# Designing a minibinder for a SANT/Myb domain

The target is a SANT/Myb domain from Hexamita inflata.

Target sequence: MAVQLRFATRADDTAVFTNDRELCSQVNEHLATHGQKFFWTSLQALMPSKTVKQLREYYQNSFLRVLYDSQIDVQDKELLREMIESQREASPTDIANQFLEVCQNKNYFRRNIVMYVINMKRK

Starting binder sequence: SKEELIRILENYFKDRNPEAAEELREAVLEGDERKVKDVLAKYLKGNPPLLFIYNFIVSYIFDEVRSQ

Predicted structure:
């Protein structure tokens, strides 16, 4: 029952983490190093009404937001608008993925880009 | 739901630290996510992996409640 996640880089830090950014960074480093199966199955055991997919998607789409810039540069907003207009039939997710490929040197959060596309299409 | 969050927190805290379980229950019923996380930080400060797990669960359920 007390079997908990073990972080390869930080398991014994006595500092109190009240900043989700610090915790997310440690979790991302752990998952990159050790793989994901034990982490998500341990978490799912605590939330039996949820699936591993739901928990992983919440982490990736919402919880990780603190690691990324929330603002989109003016030049990049214009590029995104042009992409939306030229690809009217593409899904917001497909447009966001293409945009992020072009803007690899920026630290944008995929979910924010998807929502921005959705909101622009509503106009 | 809030009831689900209370059950999850009590499953861990009720036998280990009844005072923490009561503080957490009160904070959840008040709908005060920050207070829940502050109490968790107080009682789990020596266990960062466990603090992450419960912070994640708290965030998930409060976001779920707000999003309907």
């Amino acid at each position: 029952m007390a079997v908990q996640l073990r972080f390869a880089t930080r398991a014994d830090d006595t500092a109190v983490f009240t900043n989700d950014r610090e915790l997310c960074s440690q979790v991302n480093e752990h998952l990159a190093t050790h793989g994901q199966k034990f982490f998500w199955t341990s978490l799912q055991a605590l939330m039996p009404s949820k699936t591993v997919k739901q928990l992983r998607e919440y982490y990736q789409n919402s919880f990780l937001r603190v690691l990324y810039d929330s603002q989109i540069d003016v030049q990049d907003k214009e590029l995104l608008r042009e992409m939306i207009e030229s690809q009217r039939e593409a899904s917001p997710t497909d447009i966001a993925n293409q945009f992020l490929e072009v803007c690899q040197n920026k630290n944008y959060f995929r979910r924010n880009i998807v929502m921005y596309v959705i909101n622009m299409k509503r106009k | 739901s809030k009831e689900e969050l209370i059950r999850i927190l009590e499953n861990y805290f009720k036998d280990r630290n009844p005072e923490a379980a009561e503080e957490l229950r009160e904070a959840v019923l008040e709908g005060d996510e920050r207070k829940v996380k502050d109490v968790l930080a107080k009682y789990l400060k020596g266990n960062p992996p466990l603090l992450f797990i419960y912070n994640f669960i708290v965030s998930y359920i409060f976001d779920e409640v707000r999003s309907q």

All structures and binding outcomes here are computed predictions, and none comes from a measurement.

1. What does L51W+F52W do to the starting design, our first lead? On the binder's fourth helix, L51 grazes target F17, while F52 sits against target L23, V27, F39, Y59 and F63. The design is predicted to bind about as well, so the lead stays. W52 keeps the same partners and W51 reaches target N19, D20 and L23, suggesting room for larger rings but little reward.

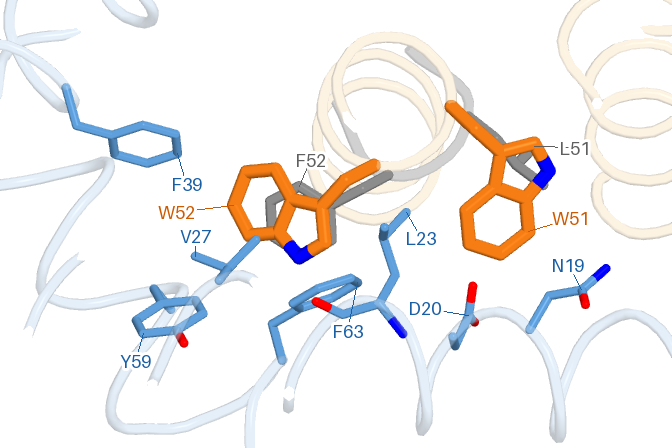
L51W+F52W, with old side chains in gray, new ones in orange, and target residues including D20, L23, F39 and F63 in blue. Only one of the repeated predictions is pictured each time, with dashes for its possible hydrogen bonds; only those that persist from model to model count as bonds in the text.

2. How does Y54F+F56M fare on the same helix? Binder Y54 brushes target L46, and binder F56 nestles among target W40, L43, L55, Y58, Y59 and F63. This pair is predicted to bind worse and is dropped. F54 still brushes L46, but M56 misses F63. A flexible chain may fill this aromatic pocket less well than a ring, though the hydroxyl lost at position 54 could also matter.

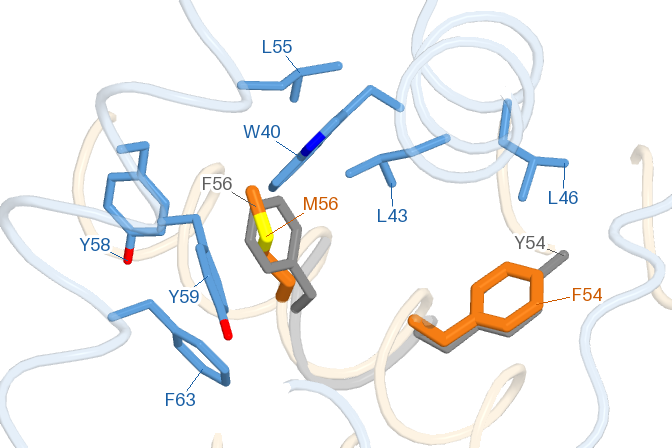
Y54F+F56M with target W40, L43, L46, L55, Y58, Y59 and F63.

3. What happens with E4P+L51I? E4, on the binder's first helix, forms a hydrogen bond to target S49 and a salt bridge with target K50, while binder L51 skims target F17. Predicted binding is essentially unchanged, and neither substitution is kept. The binder shifts, P4 has no lasting contact, and I51 just reaches target L23. The polar links of E4 appear dispensable, perhaps because water competes for them.

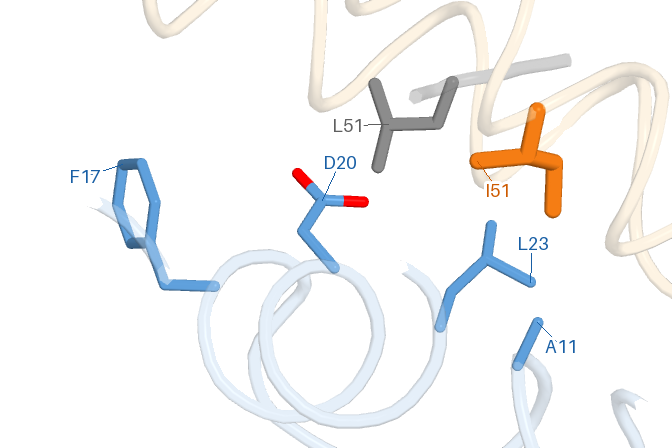
L51I beside target A11, F17, D20 and L23.

4. Does L51Y+I57L change anything? Binder L51 lies at the edge of target F17, and I57, further along the fourth helix, rests on target L43, L46 and M47. The design is predicted to bind much like the current lead, which stays. Y51 settles against F17, while L57 keeps L46 and M47 but loses L43. A gain and a loss may cancel, or both may be unimportant.

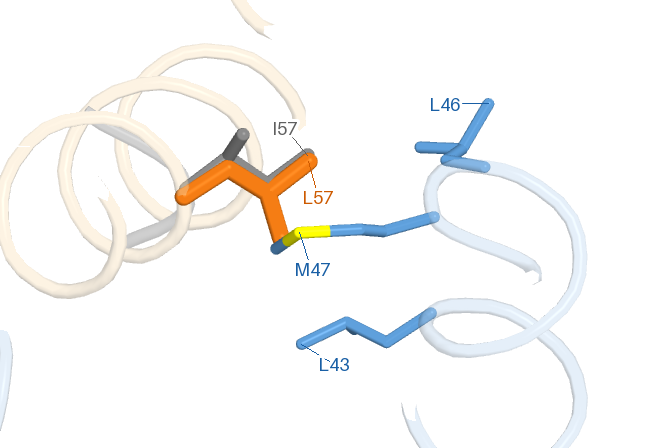
I57L with target L43, L46 and M47.

5. What comes of N11M+F52L? N11, on the binder's first helix, has no regular partner, whereas binder F52 occupies the target patch around L23, V27 and F39. No real change in binding is predicted, so the pair is left behind. M11 stays unengaged, and in a shifted pose L52 meets target F7, F17, L23, Q26 and V27. This region seems to accommodate different hydrophobic shapes.

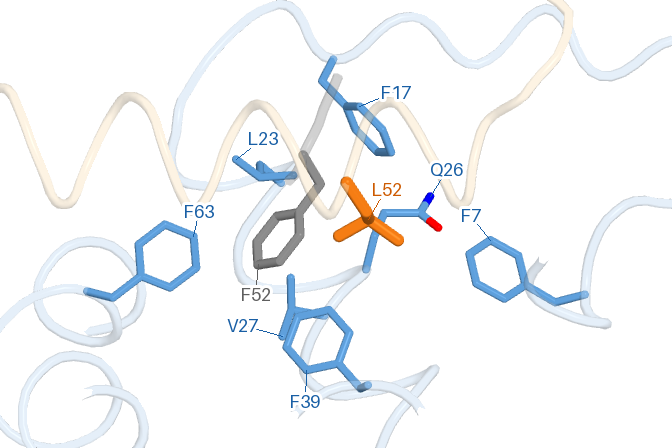
F52L among target F7, F17, L23, Q26, V27, F39 and F63.

6. What is the effect of F56H alone? Binder F56 fills the pocket lined by target W40, L43, Y58 and their neighbors. The design is predicted to bind far worse and is discarded. No reliable bound arrangement emerges. Histidine is also a flat ring, but it is smaller and more polar, and burying its nitrogens among hydrophobic side chains is probably costly.

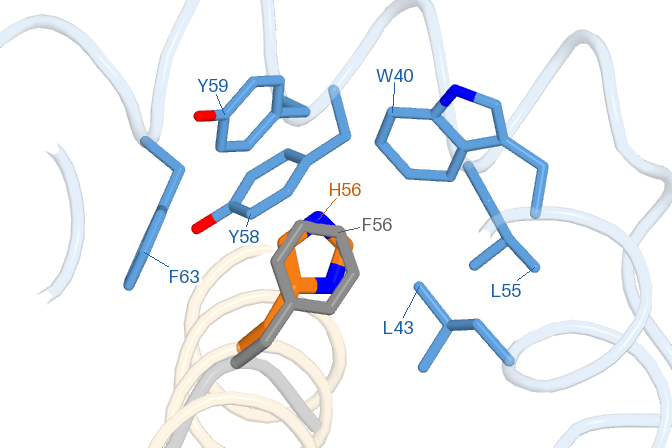
F56H with target W40, L43, L55, Y58, Y59 and F63.

7. Does A41S matter? A41 sits on the binder's third helix without a consistent target contact. Predicted binding holds level, and the current lead remains. Serine finds no partner either. Elsewhere, binder I53 picks up target F39 and L43 and binder E4 loses its salt bridge, with no apparent net effect.

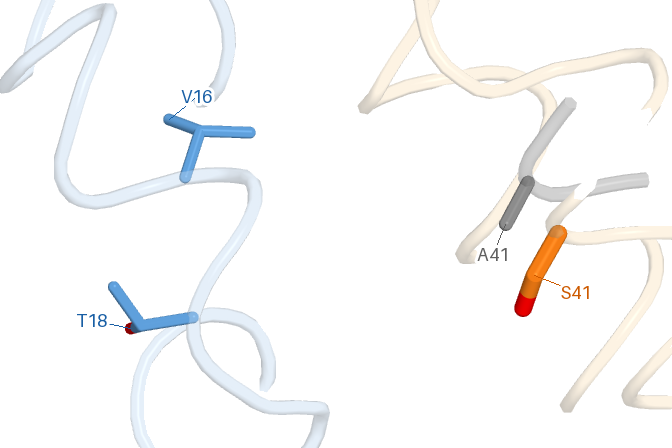
A41S with target V16 and T18.

8. How about K45R+P49F? Binder K45, in a loop, leans on target V16, and P49, early in the fourth helix, touches target L5. The pair is predicted to bind about the same and is not adopted. R45 lets go of the target, while F49 spreads over target L5, F7, V27 and F39. The added hydrophobic contact may simply offset what the loop loses.

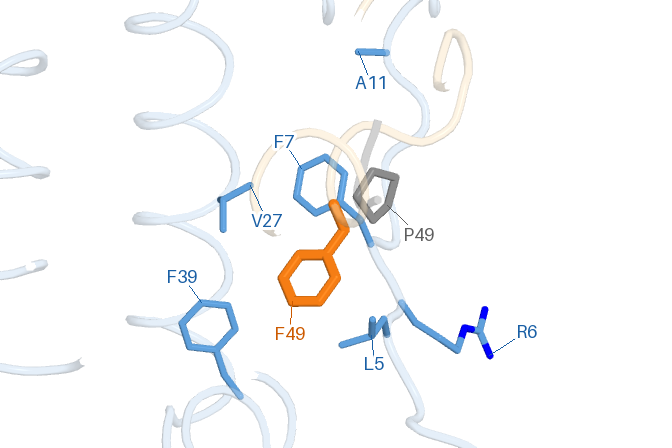
P49F with target L5, R6, F7, A11, V27 and F39.

9. What follows from N11F+F56K? Binder N11 makes no sustained contact, and binder F56 lies in the target's aromatic pocket. Binding is predicted to be far worse, so both substitutions are dropped. The binder cannot be placed with confidence. Burying a lysine charge is the likely cause, in line with F56H, although this design cannot exclude a role for N11F.

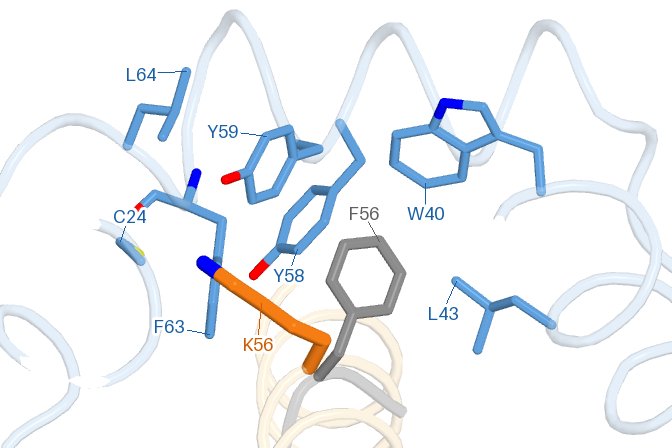
F56K laid onto the earlier design's pose, near target W40, L43, Y58, Y59 and F63.

10. Where does F52Y+I57A take the binder? Its F52 contacts target L23, V27, F39, Y59 and F63, and its I57 covers target L43, L46 and M47. This design is predicted to bind better and becomes the current lead. The pose shifts: Y52 lies against target L23, Q26, V27 and H30 and hydrogen bonds to Q26, while A57 keeps only M47. Binder I53 gains target F39 and L43, and binder I8 gains target L46, as binder P48 and P49 lose their contacts. The new hydrogen bond may help, and a smaller residue 57 may let the helix reseat, but their contributions cannot be separated.

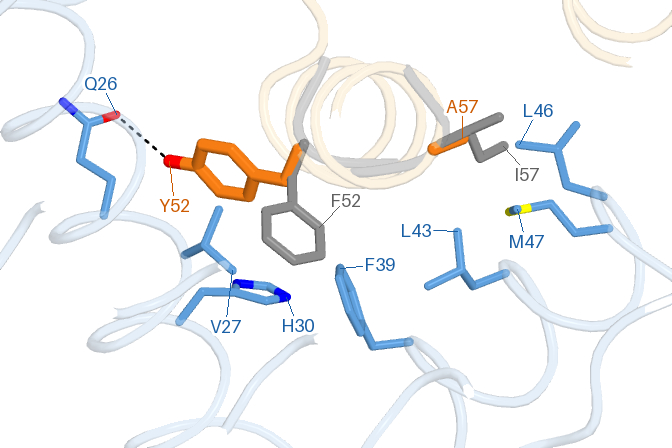
F52Y+I57A, with the old binder laid onto the new pose, beside target Q26, V27, H30, F39, L43, L46 and M47.

11. What does changing charges with E26K+D38N do? E26, on the binder's second helix, has no stable partner, and D38, on the third, only grazes target R10. The design is predicted to bind on a par with the current lead and is set aside. K26 remains free and N38 brushes target F17, so both positions are probably too peripheral for their charge to count.

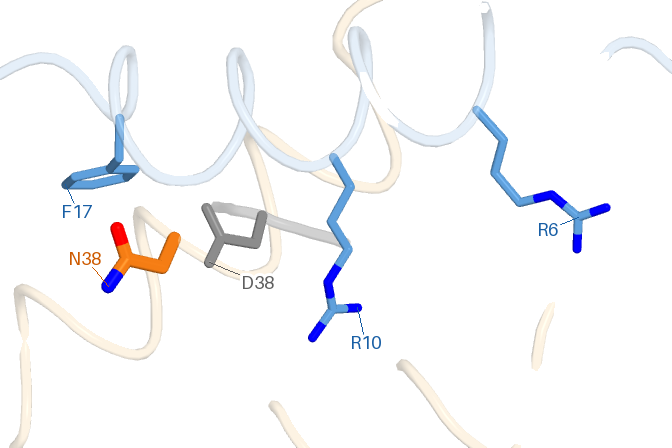
D38N with target R6, R10 and F17.

12. How does the target respond to F56Y? In the current lead, binder F56 touches target F39, W40, L43, L55, Y58, Y59 and F63. The tyrosine version is predicted to bind far worse, and phenylalanine stays. There is no dependable pose to inspect. Since only a hydroxyl is added, the pocket probably lacks either the space or a hydrogen bonding partner for it.

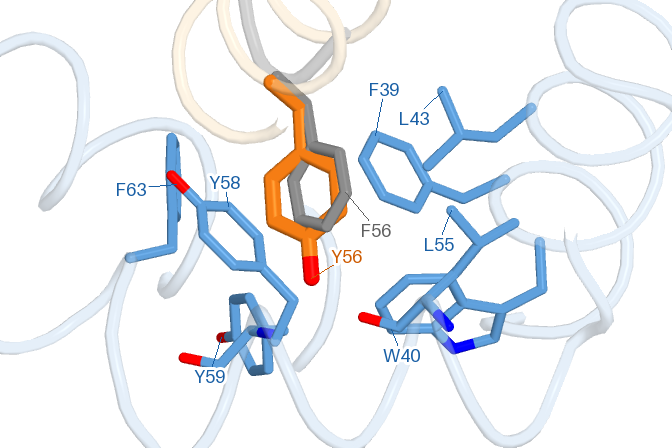
F56Y laid onto the earlier design's pose, among target F39, W40, L43, L55, Y58, Y59 and F63.

13. What about P49L+S59R? Binder P49 now has no lasting contact, while S59, later in the same helix, touches target F63 and makes a backbone hydrogen bond to target Y58. Better binding is predicted, making this the current lead. With another shift in pose, L49 rests on target H30 and F38. R59 retains the serine's contacts and adds a hydrogen bond to the backbone of F63. The new hydrophobic contact, the extra bond or both could be responsible.

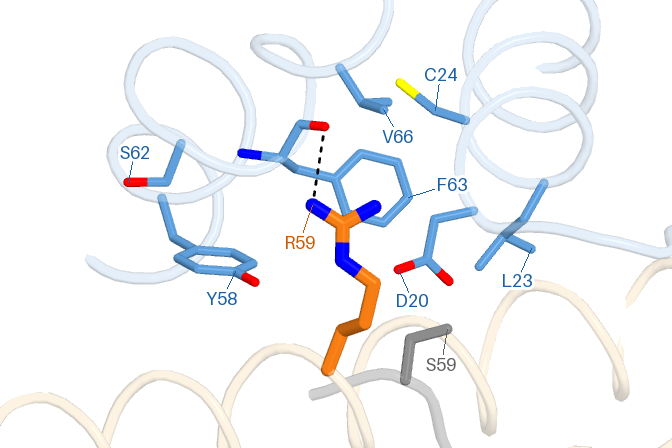
S59R with nearby target residues including Y58, S62, F63 and V66.

14. Does trimming a side chain with I61A make a difference? I61, toward the end of the binder's fourth helix, lies against target M47. The design is predicted to bind worse, so isoleucine is retained. A61 no longer holds any contact, which suggests that covering the hydrophobic methionine is worthwhile.

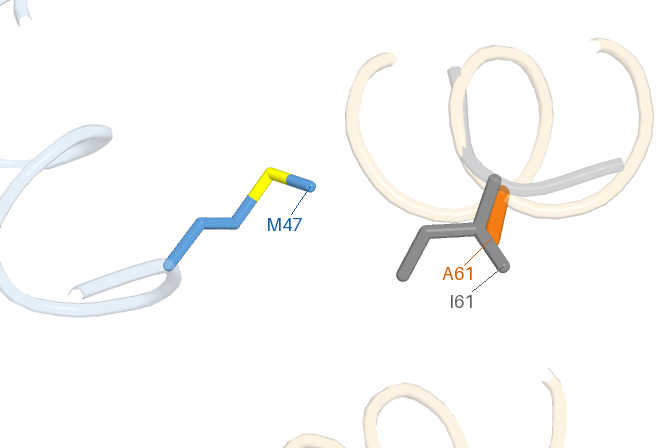
I61A beside target M47.

15. And what of N55A? Binder N55, midway along that helix, touches target F17 and L23. Predicted binding hardly moves, and the current lead stands. A55 keeps L23 and gives up F17, so neither the amide nor its contact with F17 seems to contribute much.

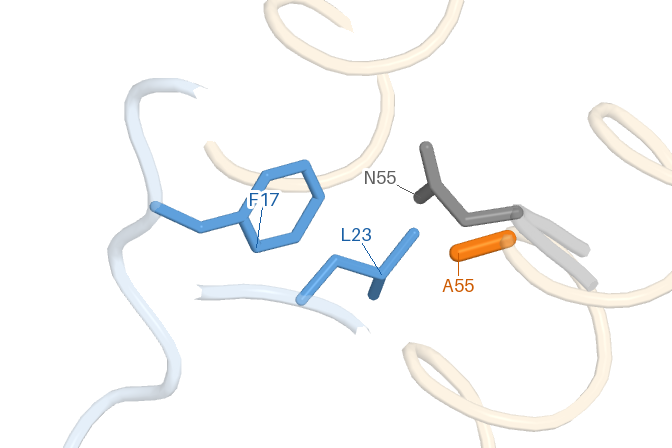
N55A with target F17 and L23.

16. What does Y54Q bring? In the current lead, binder Y54 rests on target L46. This design is predicted to bind far worse and is rejected. It yields no trustworthy pose, and the modest contact with L46 does not readily explain so large a drop. The ring may also support the binder's own fold in a way that polar glutamine cannot.

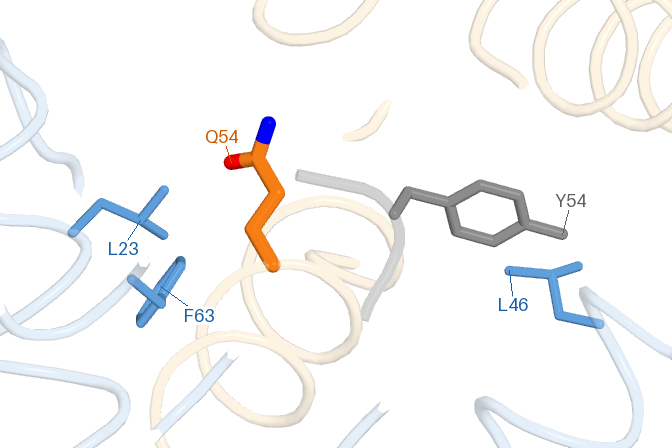
Y54Q laid onto the earlier design's pose, with target L23, L46 and F63.

17. How does R59M play out? Binder R59 lies against target F63, hydrogen bonds to that residue's backbone, and has a backbone hydrogen bond to target Y58. The design is predicted to bind better and takes over as the current lead. M59 preserves the Y58 bond and the packing against F63, but loses the bond to the F63 backbone. That bond therefore looks unnecessary, and an uncharged, hydrophobic chain may suit the neighboring ring better, though the contacts alone do not explain the gain.

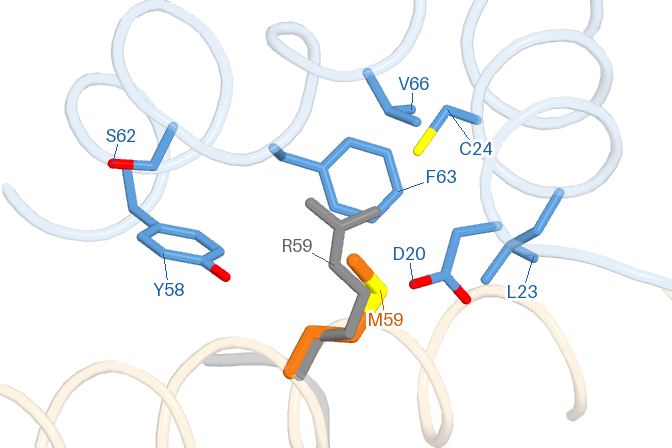
R59M with nearby target residues including Y58, S62, F63 and V66.

The best design overall is design 17, which carries P49L+F52Y+I57A+S59M relative to the start. It is predicted to bind far better than the starting binder, with a confidently modelled interface.

Final binder sequence: SKEELIRILENYFKDRNPEAAEELREAVLEGDERKVKDVLAKYLKGNPLLLYIYNFAVMYIFDEVRSQ

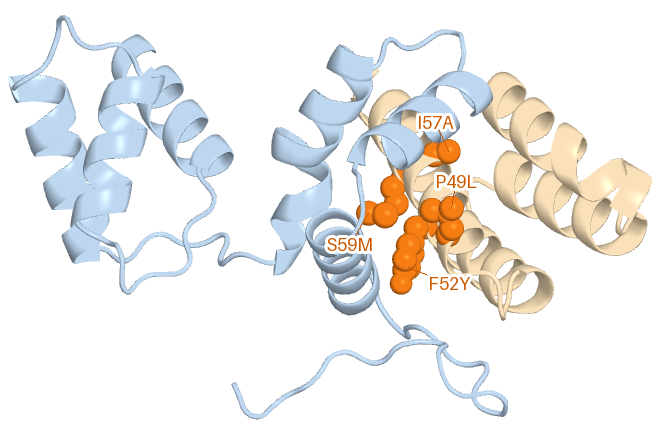
The final complex, with the target in pale blue, the binder in pale orange, and side chains that differ from the start as orange spheres.

For this target, the predictions favor a largely hydrophobic helix anchored by phenylalanine at binder position 56, in the pocket formed by target F39, W40, L43, L55, Y58, Y59 and F63. They also favor keeping the binder's aromatic Y54 by target L46 and a sizeable hydrophobic residue, I61, on target M47. Binder I53 and Y60 extend this surface, and binder K37 and E64 form salt bridges with target D20 and K50, respectively, though no design tests those positions.

Around the anchor, the preferred binder pairs a hydrogen bonding tyrosine at 52, facing target Q26, with a small alanine at 57. It has leucine at 49 against target H30 and F38, and methionine at 59 against target F63. Of these, only methionine shows its predicted benefit in a single substitution. Changes tried at binder positions 4, 26, 38, 41, 45, 51 and 55 offer little. Above all, the predictions argue against polar or charged groups at 56, even a tyrosine hydroxyl, and against glutamine at 54 or shortening 61 to alanine.